# Changes to a minibinder against the TrpR-like protein YerC/YecD

The target is the TrpR-like protein YerC/YecD from Candidatus Gottesmanbacteria.

Target sequence: MTPVSRRPLQWQIKNDLINEFWFALGKLNRKEIELFLKDILSPTEIMILSKRIEILKKLRKKSDYSDIRDSIKVTDSTIAKMSEKLQKANEVFMQILDYLIRDENRRWEEFKESRKPHGHGKFVGGYRY

Starting binder sequence: QTLRELEREAARVFRRLIRRGDEDALAGFIAIQFLAFFFFFDDDDDDEARRRFLRPLLRRFGQ

Here is the predicted structure of the unmutated complex.
Amino acid sequence: MTPVSRRPLQWQIKNDLINEFWFALGKLNRKEIELFLKDILSPTEIMILSKRIEILKKLRKKSDYSDIRDSIKVTDSTIAKMSEKLQKANEVFMQILDYLIRDENRRWEEFKESRKPHGHGKFVGGYRY
Amino acid sequence: QTLRELEREAARVFRRLIRRGDEDALAGFIAIQFLAFFFFFDDDDDDEARRRFLRPLLRRFGQ
């Protein structure tokens, strides 16, 4: 009798390895995650991931392809591939993108506020802290 | 527990982490989701692989 399919055994080993990877990441705090990823990814790989995240955020905001292509310097083929993956993303992933977009907007507003004149820190009877 | 139910629970956990302001847990949760999105799941992955991913995640971040 030939052995039954080897797929369950190979699949089991593969899933154990992948689960150990997720387990390790889940034990790290924010700083440890940064250090870990910098150790296992090349600077080129980090740049690629950074660009992909930006593509996804711009697609979520409904930016057109020409804006994405020109601002991030990627090809239409790359944008289309990210759009395809995004259409299949689950609810929690979409919530993460929306959170990152809101956080980016908040940081941009804080940046703009910090560059305004100190409000004339001793204006008419008022004082800006 | 179905994949859809696990995904809904993951969304609830994420919203709870935001509400609590737990920056370390948020960073871990977000990083894991992006790595899974880019490297470990494609159209052909079955639901069991995705459930195996989600259960430990929920166990770790669900409190």

All structures and outcomes described here are computed predictions, not laboratory measurements.

## F40Y

F40Y, applied to the starting binder, yields a design predicted to bind more tightly. In binder helix 2, the tyrosine rests against target I18 and W22, just as the phenylalanine does. Its hydroxyl finds no evident partner, so the local contacts do not explain the gain. Elsewhere, binder F61 reaches target G26, while contacts from binder A11 to target V92 and from binder L35 to target F21 fade. This variant becomes the template, the best design so far, on which further changes are made.

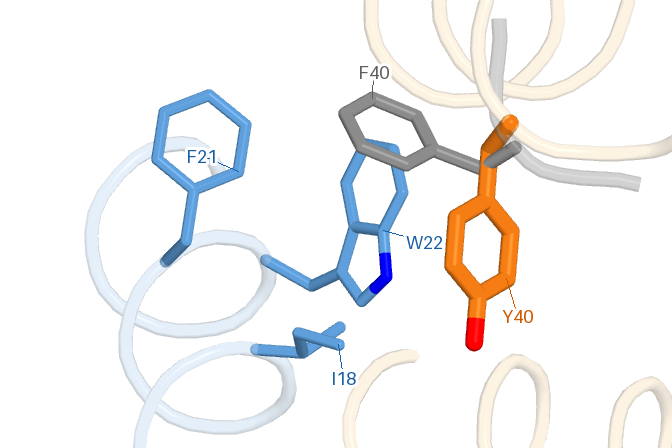
F40Y beside target I18, F21 and W22, with the old side chain in gray, the new one in orange and target residues in blue. Only one of the repeated predictions is pictured each time, with dashes for its possible hydrogen bonds; the discussion ignores those that don't recur across predictions.

## D24E and L26Y

With D24E and L26Y, binding is expected to decrease relative to the template. In binder helix 2, E24 keeps the hydrogen bond to the target R30 backbone but loses the aspartate's packing against N29. Y26 packs against and hydrogen-bonds to target Y99, which leucine only grazes. Binder R60 also leaves target G26. The new hydrogen bond does not make the pair favorable, and neither change is kept.

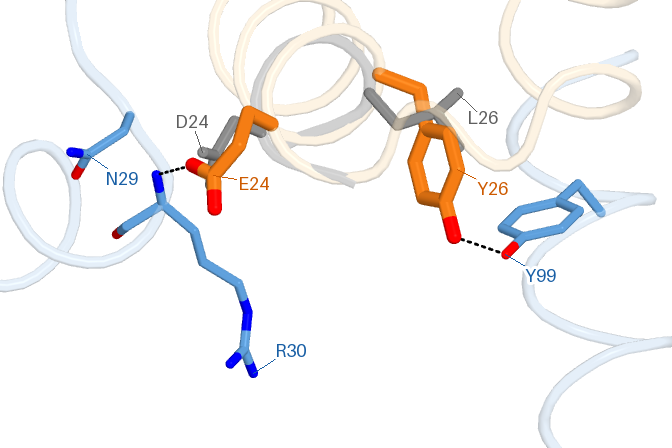
D24E and L26Y with target N29, R30 and Y99.

## I18F

Should the binder carry I18F, its predicted affinity falls. Both side chains lean on target Y99 from binder helix 1, so the contacts offer no clear cause. The larger, rigid ring may fit there less comfortably than isoleucine, which stays in the template.

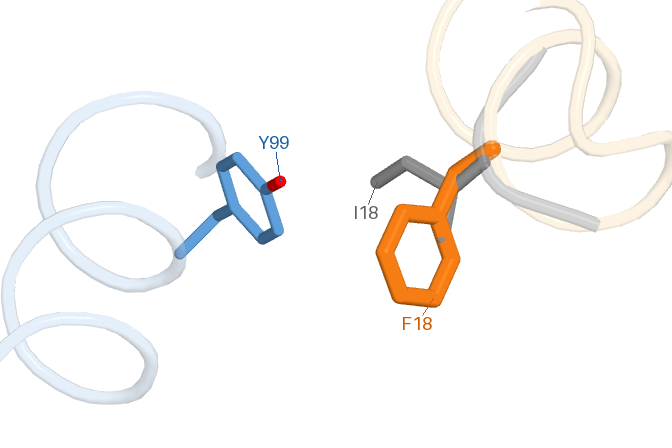
Binder I18F next to target Y99.

## L35I and Y40I

Together, L35I and Y40I make the modelled binding worse. In binder helix 2, position 35 holds on to target W22 but trades L37 for F21. Position 40 still meets target I18 and W22, now without a ring, and binder F61 loses target G26. An aromatic partner may suit W22 better, and two β-branched residues may be less favorable in the helix, but the effects cannot be separated. The template stands.

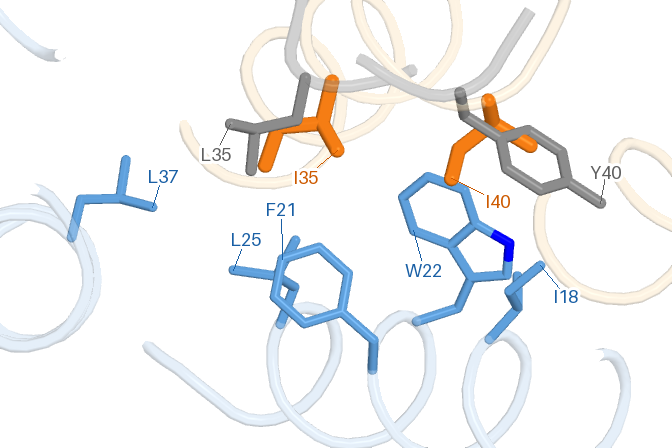
L35I and Y40I among target I18, F21, W22, L25 and L37.

## E23D and A27E

The predicted effect of E23D with A27E is a large decrease in binding. In binder helix 2, E23 forms a salt bridge with target R30, whereas the shorter D23 has no stable partner. E27 takes over the bridge and, like alanine, packs against R30. Meanwhile, binder D24 loses both target N29 and its hydrogen bond to the R30 backbone. Moving the charge along the helix may disturb this neighboring anchor. Both changes are dropped.

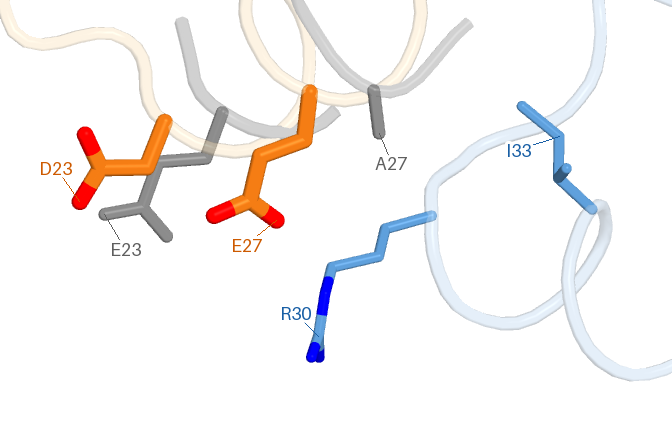
E23D and A27E with target R30 and I33.

## L26D

L26D, applied to the template, yields a far looser binder in the prediction. The leucine in binder helix 2 only brushes target Y99, and the variant cannot be placed reliably on the target, so its contacts are unknown. Leucine may support the binder's own fold, while aspartate is a poor helix former and costly to bury. L26 stays.

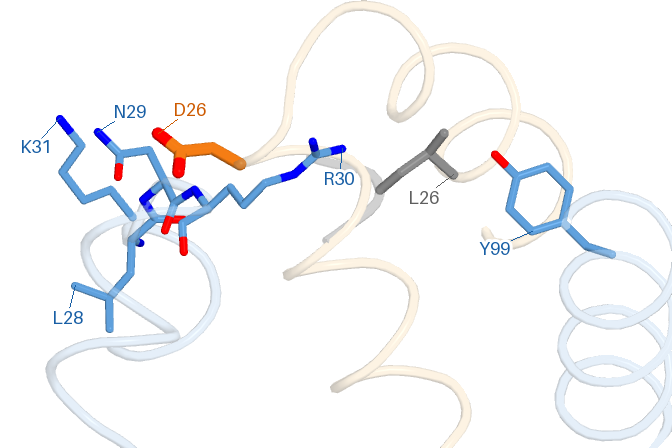
L26D, overlaid on the template's pose, with target L28, N29, R30, K31 and Y99.

## E7G

Once E7G is introduced, binding is expected to decrease. The glutamate in binder helix 1 lies against target N90, while glycine only skims E91. Binder R60 also loses target G26. Both the missing side chain and glycine's tendency to loosen helices could contribute. The template keeps E7.

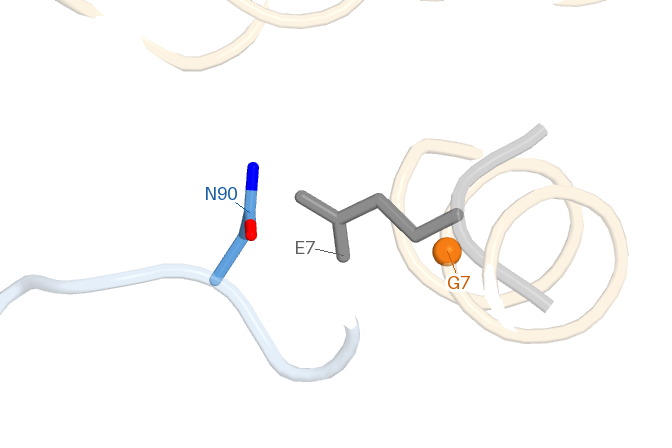
E7G beside target N90.

## A10W

If the binder carries A10W, its computed affinity falls. From binder helix 1, tryptophan touches target V92 just as alanine does, and its bulk recruits no further partner. Binder L57 does gain target W22, so lost contacts do not account for the result. The site may simply suit a small residue, and A10 stays.

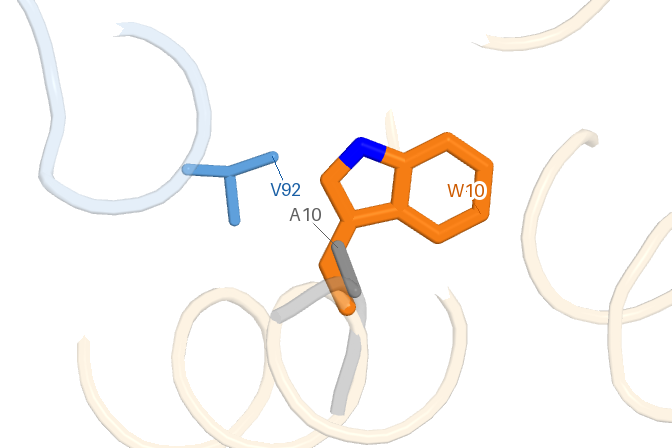
A10W beside target V92.

## I32T and F53V

I32T and F53V leave the binder predicted to bind about as well as the template. In binder helix 2, threonine retains target W22 but gives up L25. In helix 3, valine still reaches W22. Elsewhere, binder L35 picks up target L25 and binder E7 hydrogen-bonds to target N90, while binder R60 and F61 lose their packing against target G26. Gains and losses plausibly cancel, and the template is unchanged.

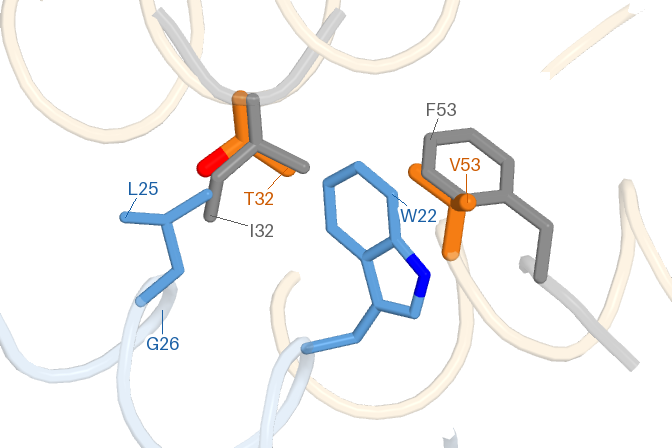
I32T and F53V with target W22, L25 and G26.

## E7A and F61R

For E7A with F61R, the prediction is a large decrease in binding. Alanine in binder helix 1 preserves the contact with target N90, but arginine in helix 3 loses the phenylalanine's contact with G26 and finds no lasting substitute. Losses extend to other binder residues: F34 leaves target L97, F37 loses its backbone hydrogen bond to target K85, and D43 loses its salt bridge to target K88. This suggests a wider shift in fit that cannot be assigned to either change alone. Neither is kept.

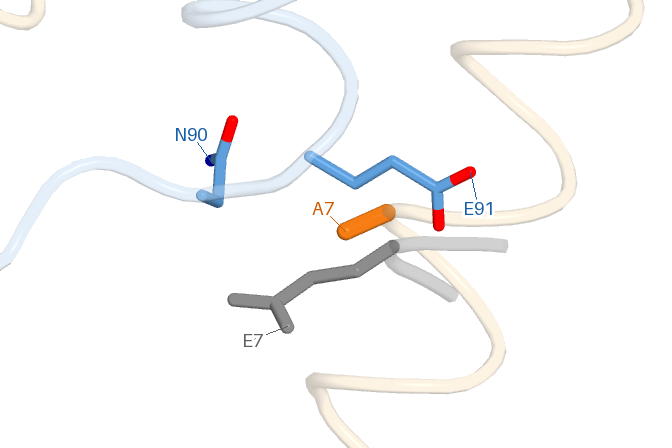
E7A with target N90 and E91.

## A11R and Q33N

A11R and Q33N, applied together, yield a predicted tighter binder. In binder helix 1, alanine hardly reaches target E91, V92 and Q95. Arginine lies against them all and forms a salt bridge with E91, a natural use of its long aliphatic stem and charged tip. In helix 2, N33 keeps the glutamine's contact with target I96. Binder E7 gains a hydrogen bond to the target E91 backbone, though this brings two acids close together. Binder F34 loses target I96, and binder D43 loses its bridge to target K88.

The arginine is a plausible source of the gain, but it is not tested alone. Both changes join Y40 in the new template.

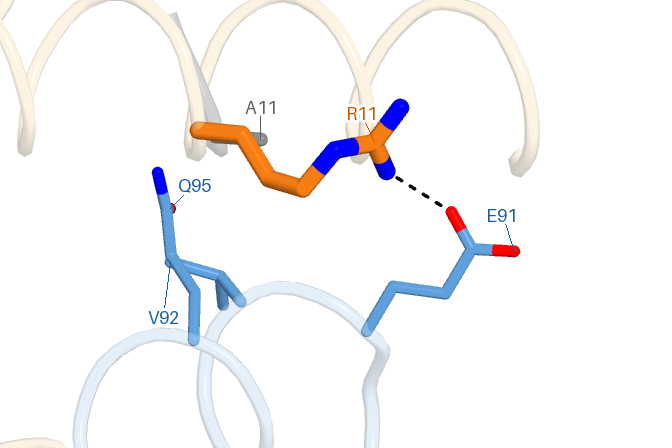
A11R with target E91, V92 and Q95.

## R15I and D42E

With R15I and D42E, binding is expected to stay level with the new template. Position 15 in binder helix 1 only grazes target Q95 with either side chain. In the binder loop, D42 has a faint contact with target K85, and E42 has none that persists. Both positions appear peripheral, and the changes are not carried forward.

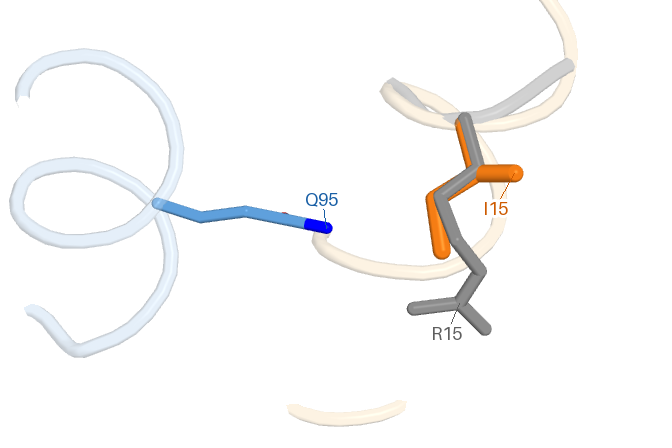
R15I beside target Q95.

## R11A and Y40F

Should the binder carry the reversions R11A and Y40F, its predicted affinity falls. Alanine in binder helix 1 still touches target E91 and V92 but loses Q95 and the salt bridge, and binder E7 also lets go of E91. In helix 2, F40 keeps target I18 and W22. The result fits a useful role for R11, although the earlier preference for tyrosine at position 40 could also explain it. The template retains both R11 and Y40.

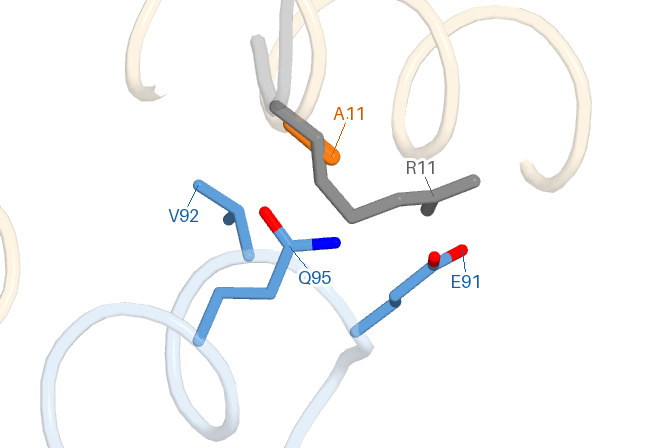
R11A with target E91, V92 and Q95.

## F38M and R60E

F38M and R60E make the computed binding worse. From binder helix 2, F38 sits among target L49, R52, I53 and L56. Methionine keeps L49 and R52 and reaches M82, but leaves I53 and L56. In helix 3, E60 still touches target G26, yet lacks the arginine's hydrogen bond to that backbone and its packing against F23. Either a less well filled pocket or the missing arginine could be responsible. Both changes are dropped.

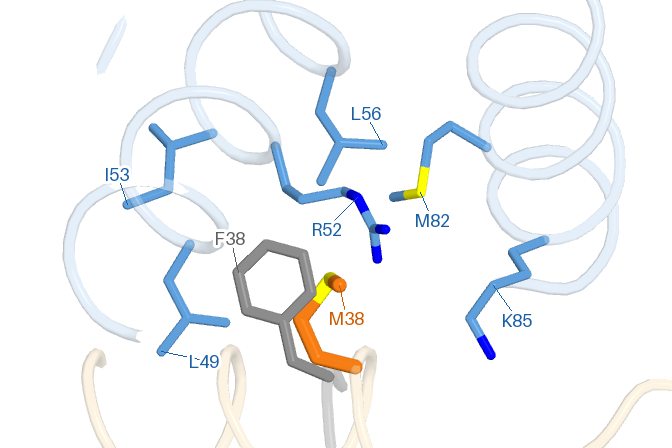
F38M among target L49, R52, I53, L56, M82 and K85.

## E7R and R11L

The predicted effect of E7R with R11L is a decrease in binding. In binder helix 1, R7 touches target N90 and V92 but lacks the glutamate's hydrogen bonds to the E91 and V92 backbone. L11 covers target E91, V92 and Q95 as arginine does, but cannot form the salt bridge. Removing the like-charge pairing with E91 apparently does not make up for the lost polar contacts. The template stands.

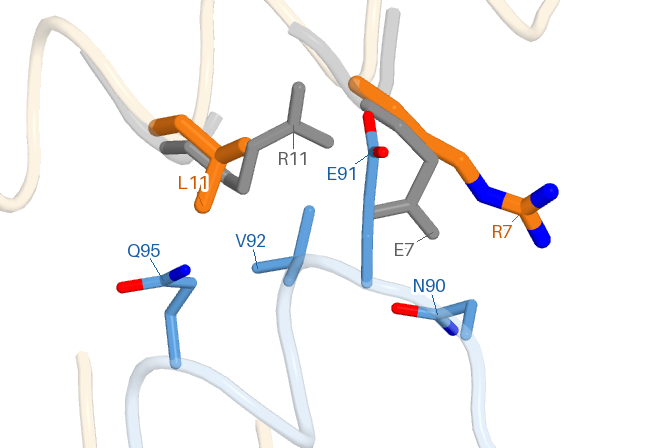
E7R and R11L with target N90, E91, V92 and Q95.

## F37L and F39Y

F37L and F39Y, applied to the template, yield a binder predicted to be roughly equivalent. In binder helix 2, leucine keeps the backbone hydrogen bond to target K85 and the packing against K85, A89 and F93, but no longer reaches L56 or L86. Y39 meets target L49 as phenylalanine does. The retained contacts seem sufficient, but with no gain the pair is not adopted.

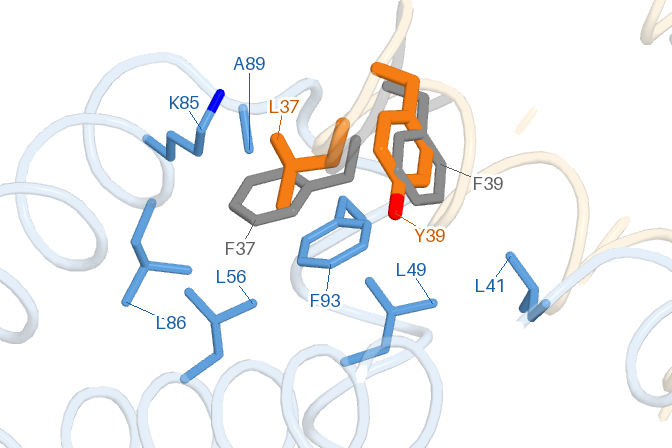
F37L and F39Y with target L49, L56, K85, L86, A89 and F93.

## The design with A11R, Q33N and F40Y

The best design overall carries A11R, Q33N and F40Y. It is predicted to bind far better than the starting binder, and its interface is modelled with confidence.

Final binder sequence: QTLRELEREARRVFRRLIRRGDEDALAGFIAINFLAFFFYFDDDDDDEARRRFLRPLLRRFGQ

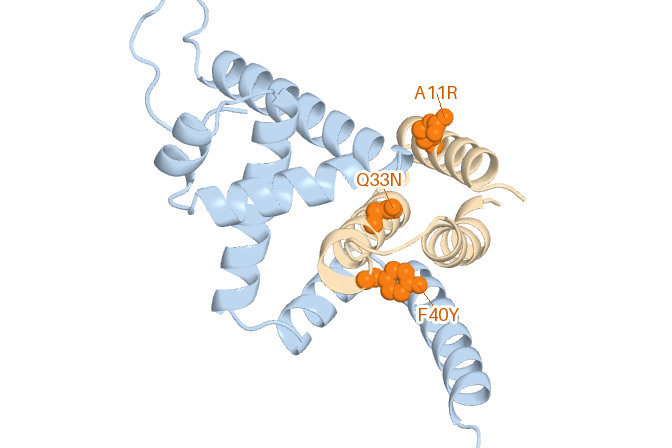
The whole final complex, with the target in pale blue, the binder in pale orange and the side chains from A11R, Q33N and F40Y as orange spheres.

## What the target wants from a binder

The predictions favor a largely hydrophobic binder helix 2. Its F34, F37 and F38 cover the target surface around L49, I53, L56 and F93, while I32, A36 and Y40 gather around target W22. Tyrosine is the best residue tried at binder position 40, and F40Y is the only gain traced to a single change.

Around this core, the predictions favor well-placed polar side chains. In binder helix 1, arginine at 11, adopted together with N33, bridges to target E91, and glutamate at 7 hydrogen-bonds to the nearby backbone. Binder E23 and D24 hold target R30 by its side chain and backbone. In helix 3, binder R60 and F61 meet target G26.

The changes to avoid most are aspartate at binder position 26 and the pairs E23D/A27E and E7A/F61R. Glycine at 7 and bulky aromatics at 10 or 18 also lower predicted binding. The pairs I32T/F53V, R15I/D42E and F37L/F39Y are tolerated without benefit. A new hydrogen bond or salt bridge is no guarantee of a predicted gain, so each is best weighed against the contacts lost along with it.